# Side-chain swaps in a nanobody against a DUF1330 protein

The target was a DUF1330 domain-containing protein from Pseudomonadota.

Target sequence: MSKQKGYIYAELVVNDSAYFFNEYMPRVRPVLEQYDAKFLIGQDDPQVIEGGRDVKRVVFIEFDSPERAREFYYSKDYQDVIQYRFDSASAHLYLLDGIET

Starting nanobody sequence: QVQLVESGGGLVQAGGSLRLSCAASGRTDSINSMGWFRQAPGKEREFVAAISRSGGSTYYADSVKGRFTISRDNAKNTVYLQMNSLKPEDTAVYYCAASWENVGNIRKEEWVFYWGQGTQVTVSS

In silico complex, binder last:
Amino acid sequence: MSKQKGYIYAELVVNDSAYFFNEYMPRVRPVLEQYDAKFLIGQDDPQVIEGGRDVKRVVFIEFDSPERAREFYYSKDYQDVIQYRFDSASAHLYLLDGIET
Amino acid sequence: QVQLVESGGGLVQAGGSLRLSCAASGRTDSINSMGWFRQAPGKEREFVAAISRSGGSTYYADSVKGRFTISRDNAKNTVYLQMNSLKPEDTAVYYCAASWENVGNIRKEEWVFYWGQGTQVTVSS
Repeated sequence: MSKQKGYIYAELVVNDSAYFFNEYMPRVRPVLEQYDAKFLIGQDDPQVIEGGRDVKRVVFIEFDSPERAREFYYSKDYQDVIQYRFDSASAHLYLLDGIET
Repeated sequence: QVQLVESGGGLVQAGGSLRLSCAASGRTDSINSMGWFRQAPGKEREFVAAISRSGGSTYYADSVKGRFTISRDNAKNTVYLQMNSLKPEDTAVYYCAASWENVGNIRKEEWVFYWGQGTQVTVSS
């Protein structure tokens, strides 16, 4: 049985905090729960050691498989709410395959 | 999902001590941080203390630092707030809080995902 996890890694800048917390977060939380998402990192104001990118928030989310992470992202439930994120934040977001252990 | 149940509130004289407990149940594996907020009559709810899942990181509001201590017992999924040298201005409803976020984030109530129902602490002069 494969034990490979899937991940979403994202670096965010929240441009409209009130909109993000009032519109996006309440809508995305139940979808994340439905897909058994596990936050490994949810951190504002990371300490930037190297690089020039303006990073204000980092999320690192684990799913039971790479396929499950993709299912979450492309799901109707998430896609119906994704515009709230686009309207309130900018992001560099990646779907990642975990190393099998 | 996750349920938080507080206990230990009550009436105490100024200078006294109380210990609050918050027991978590349900899908606690998703909880990365826990803490307390409080709300005094006529005021906004404010951050009091937070602790990471491992207990290795803690945060305190300036108004309670040195007097309150947050700790946890992982075997019981329970977080404690030891409140010493209590003052009348500590009178409030104390709410247990939990989040998926790193412990530093739970200091802002926007990042609190689960709340207890609250326990009253009254400090008489």

All structures and changes in binding described here were computed, not measured in the laboratory.

## Trp100→Lys, Phe113→Leu and Tyr114→Ala

Predicted binding deteriorated sharply after these three swaps in the binder's CDR3 loop. Trp100 had rested against target Arg29, Leu32, Glu33 and Phe39, Phe113 against target Met25 and Arg29, while Tyr114 had hydrogen-bonded to target Glu33. The candidate could not be placed reliably. This largely helical patch probably favored aromatic rings, though no single swap could be blamed.

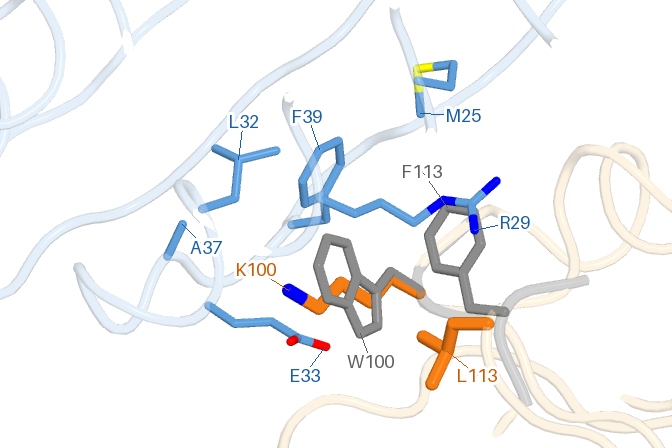
Trp100→Lys and Phe113→Leu overlaid on the earlier pose near target Arg29 and Phe39, with old side chains gray, new ones orange and target residues blue. Dashes in these pictures mark polar contacts in a single prediction; the description keeps to bonds found in a majority of the models.

## Asn102→Phe

With Asn102→Phe in CDR3, modelled binding fell steeply. Asn102 had paired backbone to backbone with Gly42 in a target strand and hydrogen-bonded to neighboring Gln43. No dependable pose emerged, perhaps because a bulky ring could not fit where the backbones met.

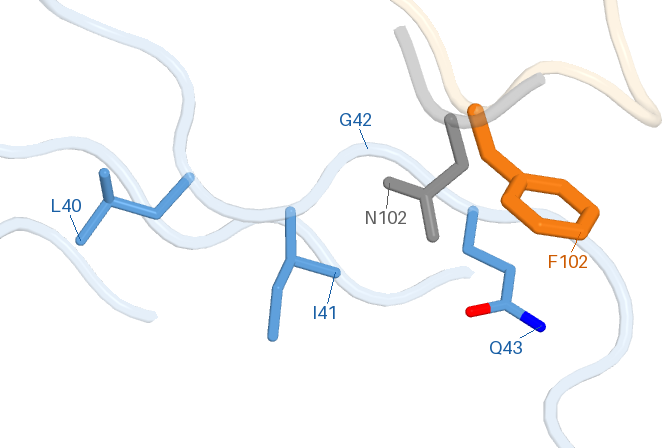
Asn102→Phe beside target Gly42 and Gln43.

## Asn102→Leu, Asn105→Tyr and Glu110→Trp

This CDR3 variant was predicted to engage the target far less strongly than the current lead, still the starting design. Both asparagines had hydrogen-bonded to the target strand, and Glu110 had leaned on target Phe21. The bulkier, less polar combination gave no trustworthy complex, leaving the individual effects unresolved.

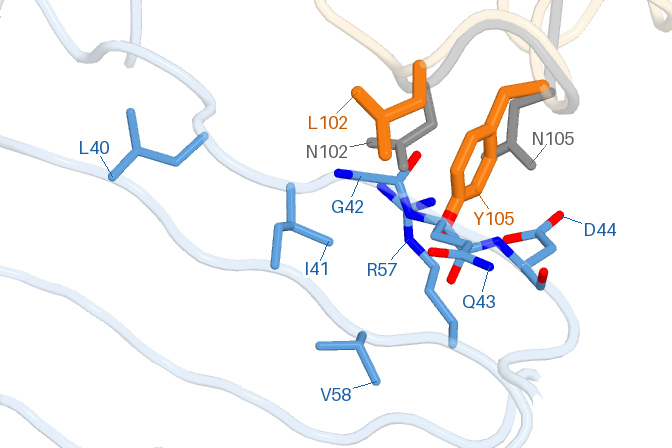
Asn105→Tyr and Asn102→Leu overlaid on the earlier pose near target Gly42, Gln43 and Asp44.

## Ile31→Val, Asn105→Thr and Glu110→Tyr

Computed binding deteriorated greatly after these swaps. Thr105 kept asparagine's hydrogen bond to the target's Gly42 backbone but lost its contacts with target Asp44. Tyr110 met target Phe21 as glutamate had, and neither residue at CDR1 position 31 made steady contact. These modest changes did not fully explain so large a drop.

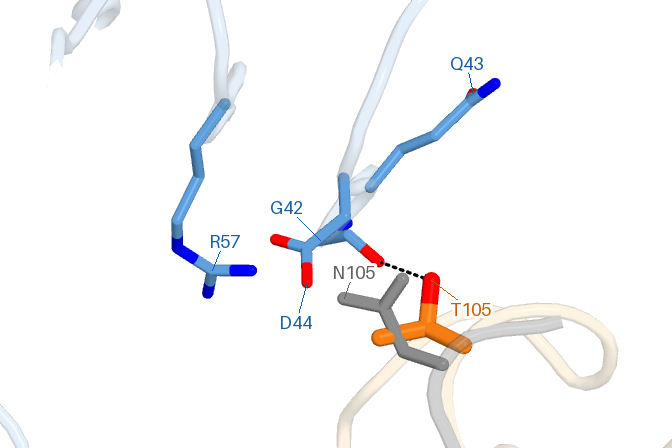
Asn105→Thr beside target Gly42, Gln43 and Asp44.

## Asn102→Ser

With Asn102→Ser, predicted binding went down. Serine preserved the hydrogen bonds to target Gly42 but gave up the packing there and all contact with target Gln43. A new backbone hydrogen bond from binder Phe113 to target Arg29 did not compensate, suggesting that asparagine's longer reach mattered.

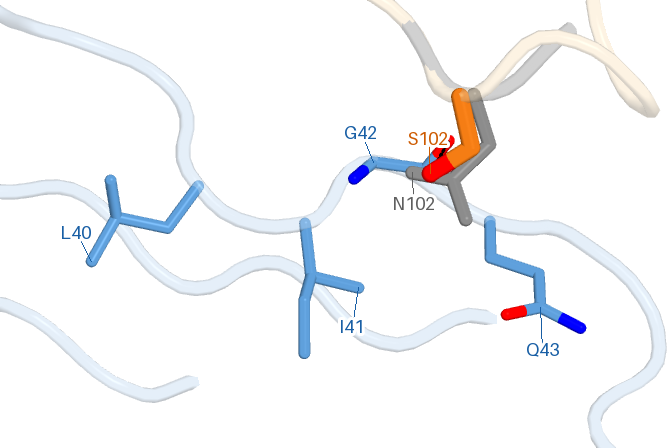
Asn102→Ser near target Ile41, Gly42 and Gln43.

## Asn105→Thr, Glu110→Tyr and Phe113→Trp

This variant was modelled to engage the target more strongly than the starting design, and it became the current lead. Thr105 retained the hydrogen bonds to the target backbone at Gly42 and Asp44 and added one to the Asp44 side chain. Tyr110 stayed on target Phe21, while Trp113 lay against target Arg29 and Phe39 instead of Met25 and Arg29.

Among other shifts, binder Trp100 moved off target Arg29 and reached Ala37, and binder Lys108 gained a salt bridge to target Asp45. The larger ring at 113 was a plausible contributor, but the earlier candidate with Thr105 and Tyr110 had also carried Val31, so the comparison did not isolate it.

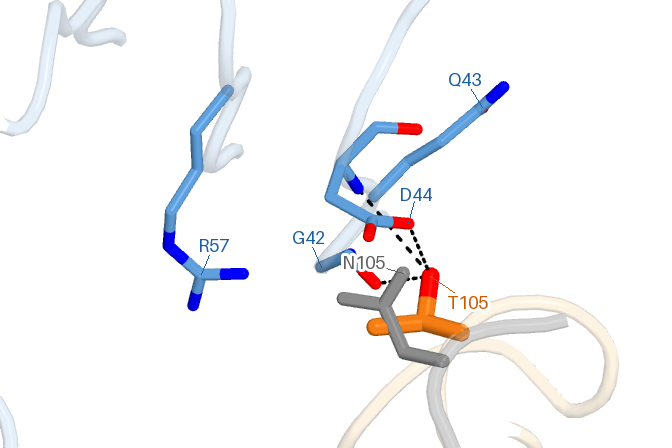
Asn105→Thr among target Gly42, Asp44 and Arg57.

## Lys108→Arg, Tyr110→Glu and Trp113→Asp

Expected binding deteriorated markedly after these CDR3 swaps. Lys108 had paired with target Asp44 and Asp45, whereas arginine reached only Asp44. Glu110 remained on target Phe21. Asp113 formed a salt bridge with target Arg29 but left Phe39, so the new charge pair may have been a poor exchange for aromatic packing.

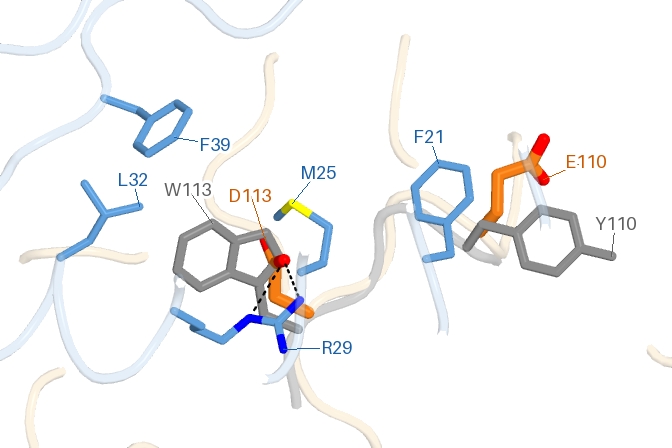
Trp113→Asp and Tyr110→Glu near target Phe21, Arg29 and Phe39.

## Tyr114→Leu

With Tyr114→Leu, computed binding dropped far below that of the current lead. Leucine had no hydroxyl to replace tyrosine's hydrogen bond to target Glu33. That loss was a likely cause, although the candidate's pose was too uncertain to inspect.

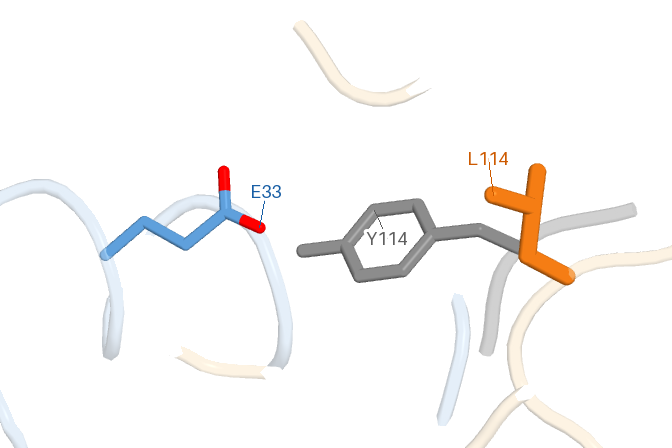
Tyr114→Leu beside target Glu33.

## Lys108→Pro

The Lys108→Pro variant was predicted to hold the target much less strongly than the current lead. The salt bridges to target Asp44 and Asp45 vanished, as did hydrogen bonds from binder Asn32 and Asn102 to the target strand. Proline may have distorted the loop as well as removing its positive charge at this spot.

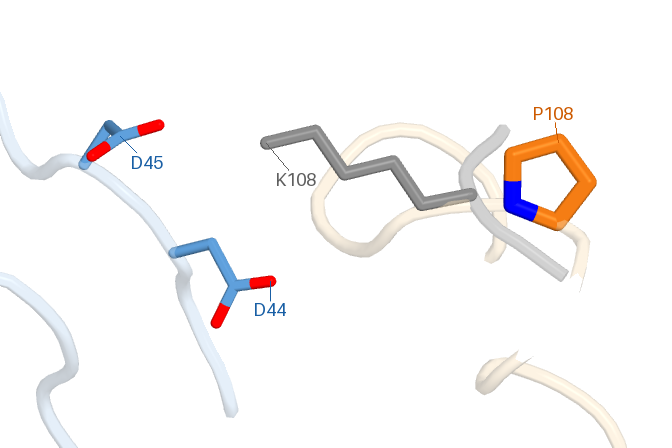
Lys108→Pro beside target Asp44 and Asp45.

## Thr105→Gln

Modelled binding deteriorated after Thr105→Gln. Glutamine packed along the target strand and still hydrogen-bonded to Asp44, but lost threonine's bond to the Gly42 backbone. Binder Lys108 also lost its salt bridges, suggesting that the longer side chain displaced nearby parts of the loop.

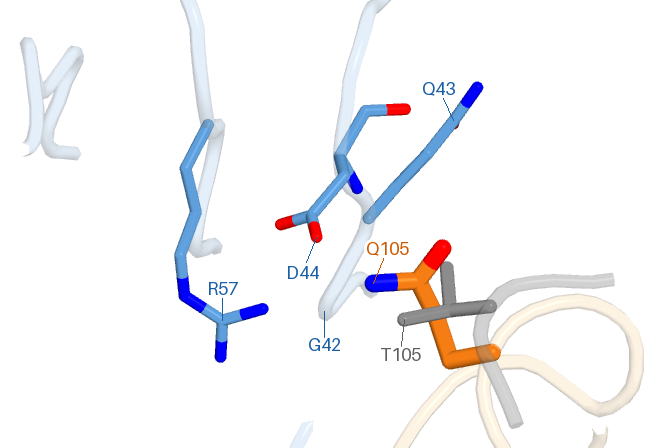
Thr105→Gln near target Gly42, Gln43 and Asp44.

## Trp100→Leu, Glu101→Asp and Lys108→Pro

With these CDR3 swaps, predicted binding went down steeply. Leu100 only grazed target Ala37 and Phe39, where tryptophan had also covered Leu32 and Glu33. Asp101 kept the salt bridge to target Arg57 but left Gly42, Pro108 made no lasting contact, and binder Asn102 lost its backbone pairing. Proline alone had already been costly, so the other swaps could not be judged.

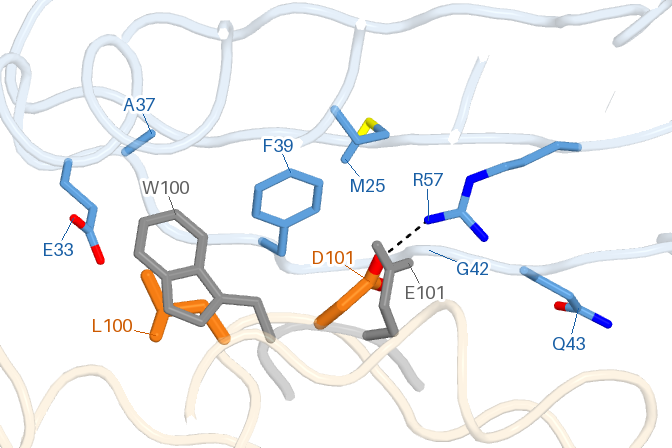
Glu101→Asp and Trp100→Leu near target Ala37, Phe39 and Arg57.

## Trp113→Met

The Trp113→Met variant was computed to engage the target far less strongly than the current lead. Methionine touched target Arg29 but no longer Phe39. Binder Trp100 and Glu101 also lost contact with target Ala37 and Phe39, respectively. The broad indole apparently supported an arrangement that a flexible chain could not.

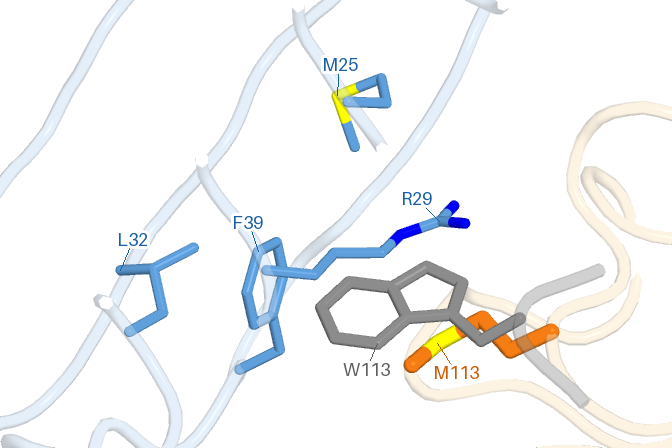
Trp113→Met near target Arg29, Leu32 and Phe39.

## Trp100→Met, Asn102→Ile and Trp111→Tyr

Predicted binding deteriorated severely after these CDR3 swaps. Trp111 had nestled among target Phe20, Phe21, Met25, Asp44 and Arg57. The candidate shrank both this ring and the side chain at 100 while removing the amide beside target Gly42. With no reliable pose, the causes could not be separated.

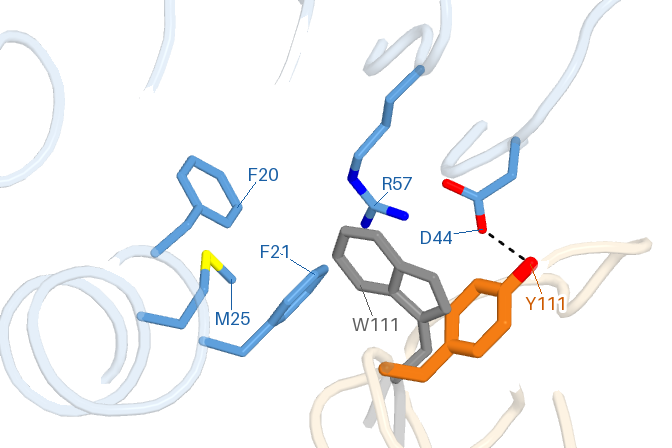
Trp111→Tyr among target Phe20, Phe21, Met25, Asp44 and Arg57.

## Tyr114→Asn

With Tyr114→Asn, expected binding fell sharply. The hydrogen bond to target Glu33 disappeared, and new ones elsewhere, to target Gln43 and Asp44, did not make up for it. Asparagine, though polar, was probably too short to span the gap.

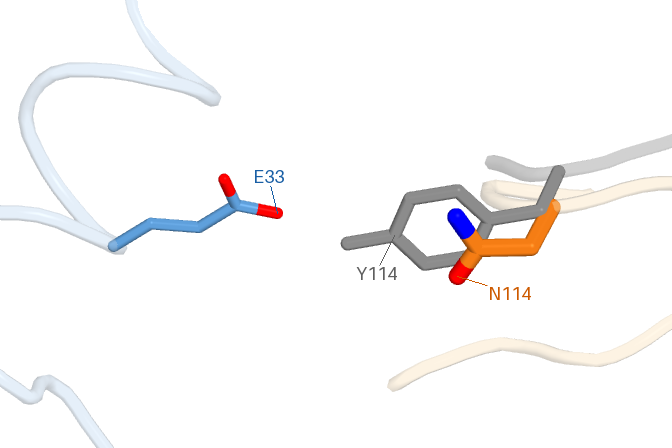
Tyr114→Asn beside target Glu33.

## Tyr110→Glu

The Tyr110→Glu variant was predicted to engage the target more strongly than the current lead, and replaced it. The restored glutamate still lay against target Phe21 and added a backbone hydrogen bond to target Arg29, while binder Asn102 regained packing on target Gln43. A ring thus seemed unnecessary here, and the earlier loss involving this swap more likely arose from Arg108, Asp113 or both.

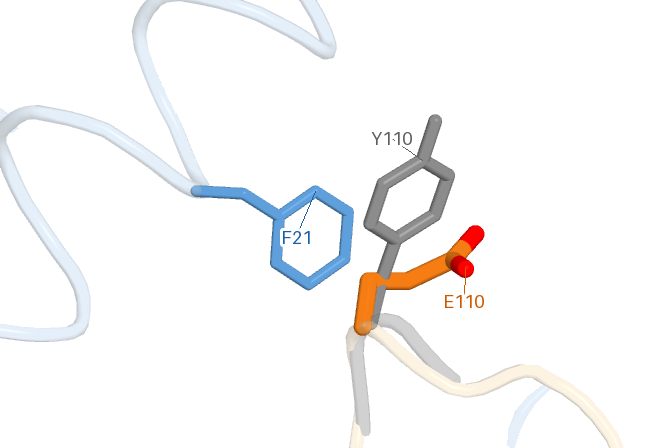
Tyr110→Glu beside target Phe21.

## Thr105→Ala

Computed binding deteriorated after Thr105→Ala in the new lead. Threonine had hydrogen-bonded to target Gly42 and Asp44 and packed against the latter, whereas alanine merely brushed them. The missing hydroxyl and reduced bulk probably accounted for the decline.

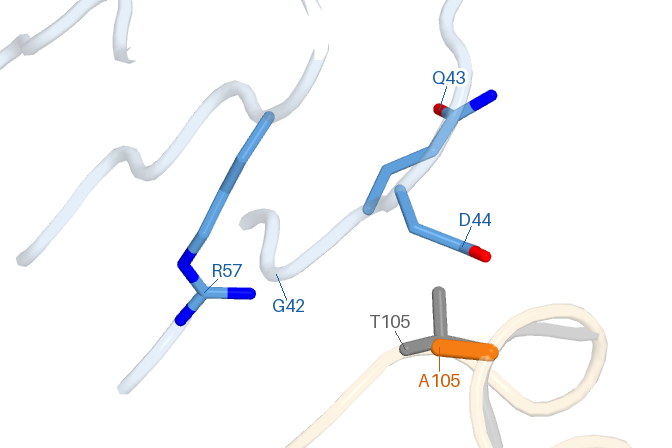
Thr105→Ala near target Gly42 and Asp44.

## Trp113→His

With Trp113→His, modelled binding went far down, and no convincing pose remained. The smaller, more polar ring presumably could not replace tryptophan's packing against target Arg29 and Phe39, so aromatic character alone seemed insufficient.

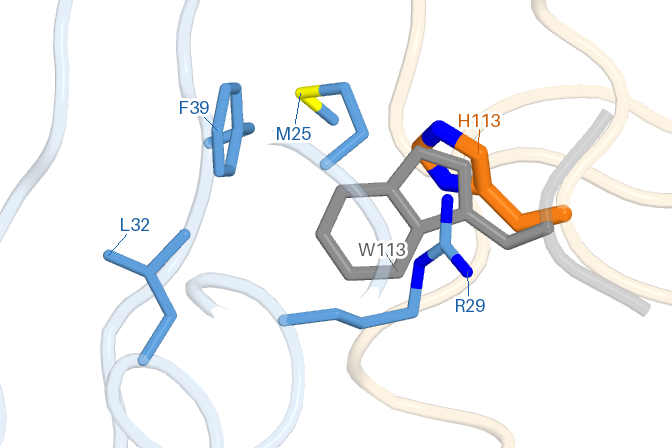
Trp113→His near target Met25, Arg29 and Phe39.

## Thr105→Leu

The Thr105→Leu variant was expected to engage the target less strongly than the current lead. Leucine rested on target Gln43 and Asp44 but made none of threonine's hydrogen bonds, and binder Lys108 lost its salt bridge to target Asp45. Nonpolar bulk appeared a poor match for this polar site.

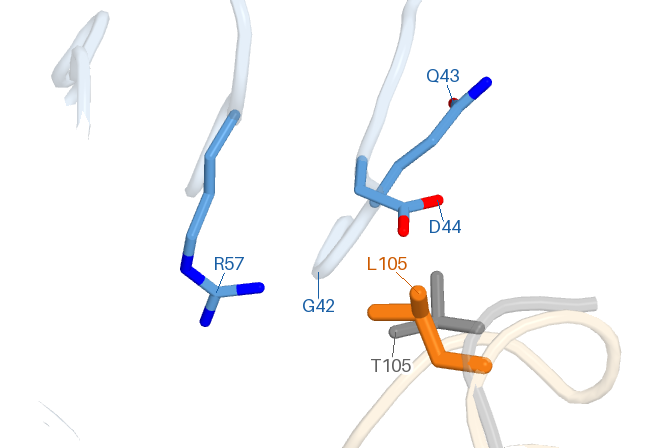
Thr105→Leu beside target Gly42, Gln43 and Asp44.

## The final design: Asn105→Thr and Phe113→Trp

The best design overall carried Asn105→Thr and Phe113→Trp, with position 110 back at glutamate. It was predicted to bind far better than the starting nanobody, with a confidently modelled interface.

Final sequence: QVQLVESGGGLVQAGGSLRLSCAASGRTDSINSMGWFRQAPGKEREFVAAISRSGGSTYYADSVKGRFTISRDNAKNTVYLQMNSLKPEDTAVYYCAASWENVGTIRKEEWVWYWGQGTQVTVSS

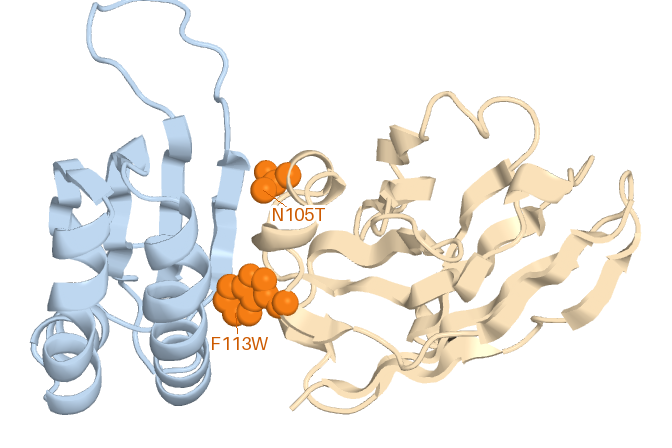
The whole final complex, with the target pale blue, the binder pale orange and the side chains changed from the start as orange spheres.

## What the predictions favored

Against the target's helical patch and adjoining Phe39, the predictions favored large aromatic residues in CDR3: Trp113 on target Arg29 and Phe39, and Tyr114 reaching target Glu33. Binder Trp100 and Trp111 also packed broadly, though they were only ever replaced alongside other swaps.

Along the target strand, compact hydrogen-bonding residues fared best, with binder Asn102 at target Gly42 and Gln43, and binder Thr105 at target Gly42 and Asp44. Complementary charges completed the interface, as binder Lys108 paired with target Asp44 and Asp45, binder Glu101 with target Arg57, and binder Arg27 with target Asp36. At binder position 110, glutamate was preferred to tyrosine.

The predictions argued against a bulky ring or a shorter side chain at 102, long or nonpolar residues at 105, proline at 108, methionine or histidine at 113, and shorter substitutes for Tyr114.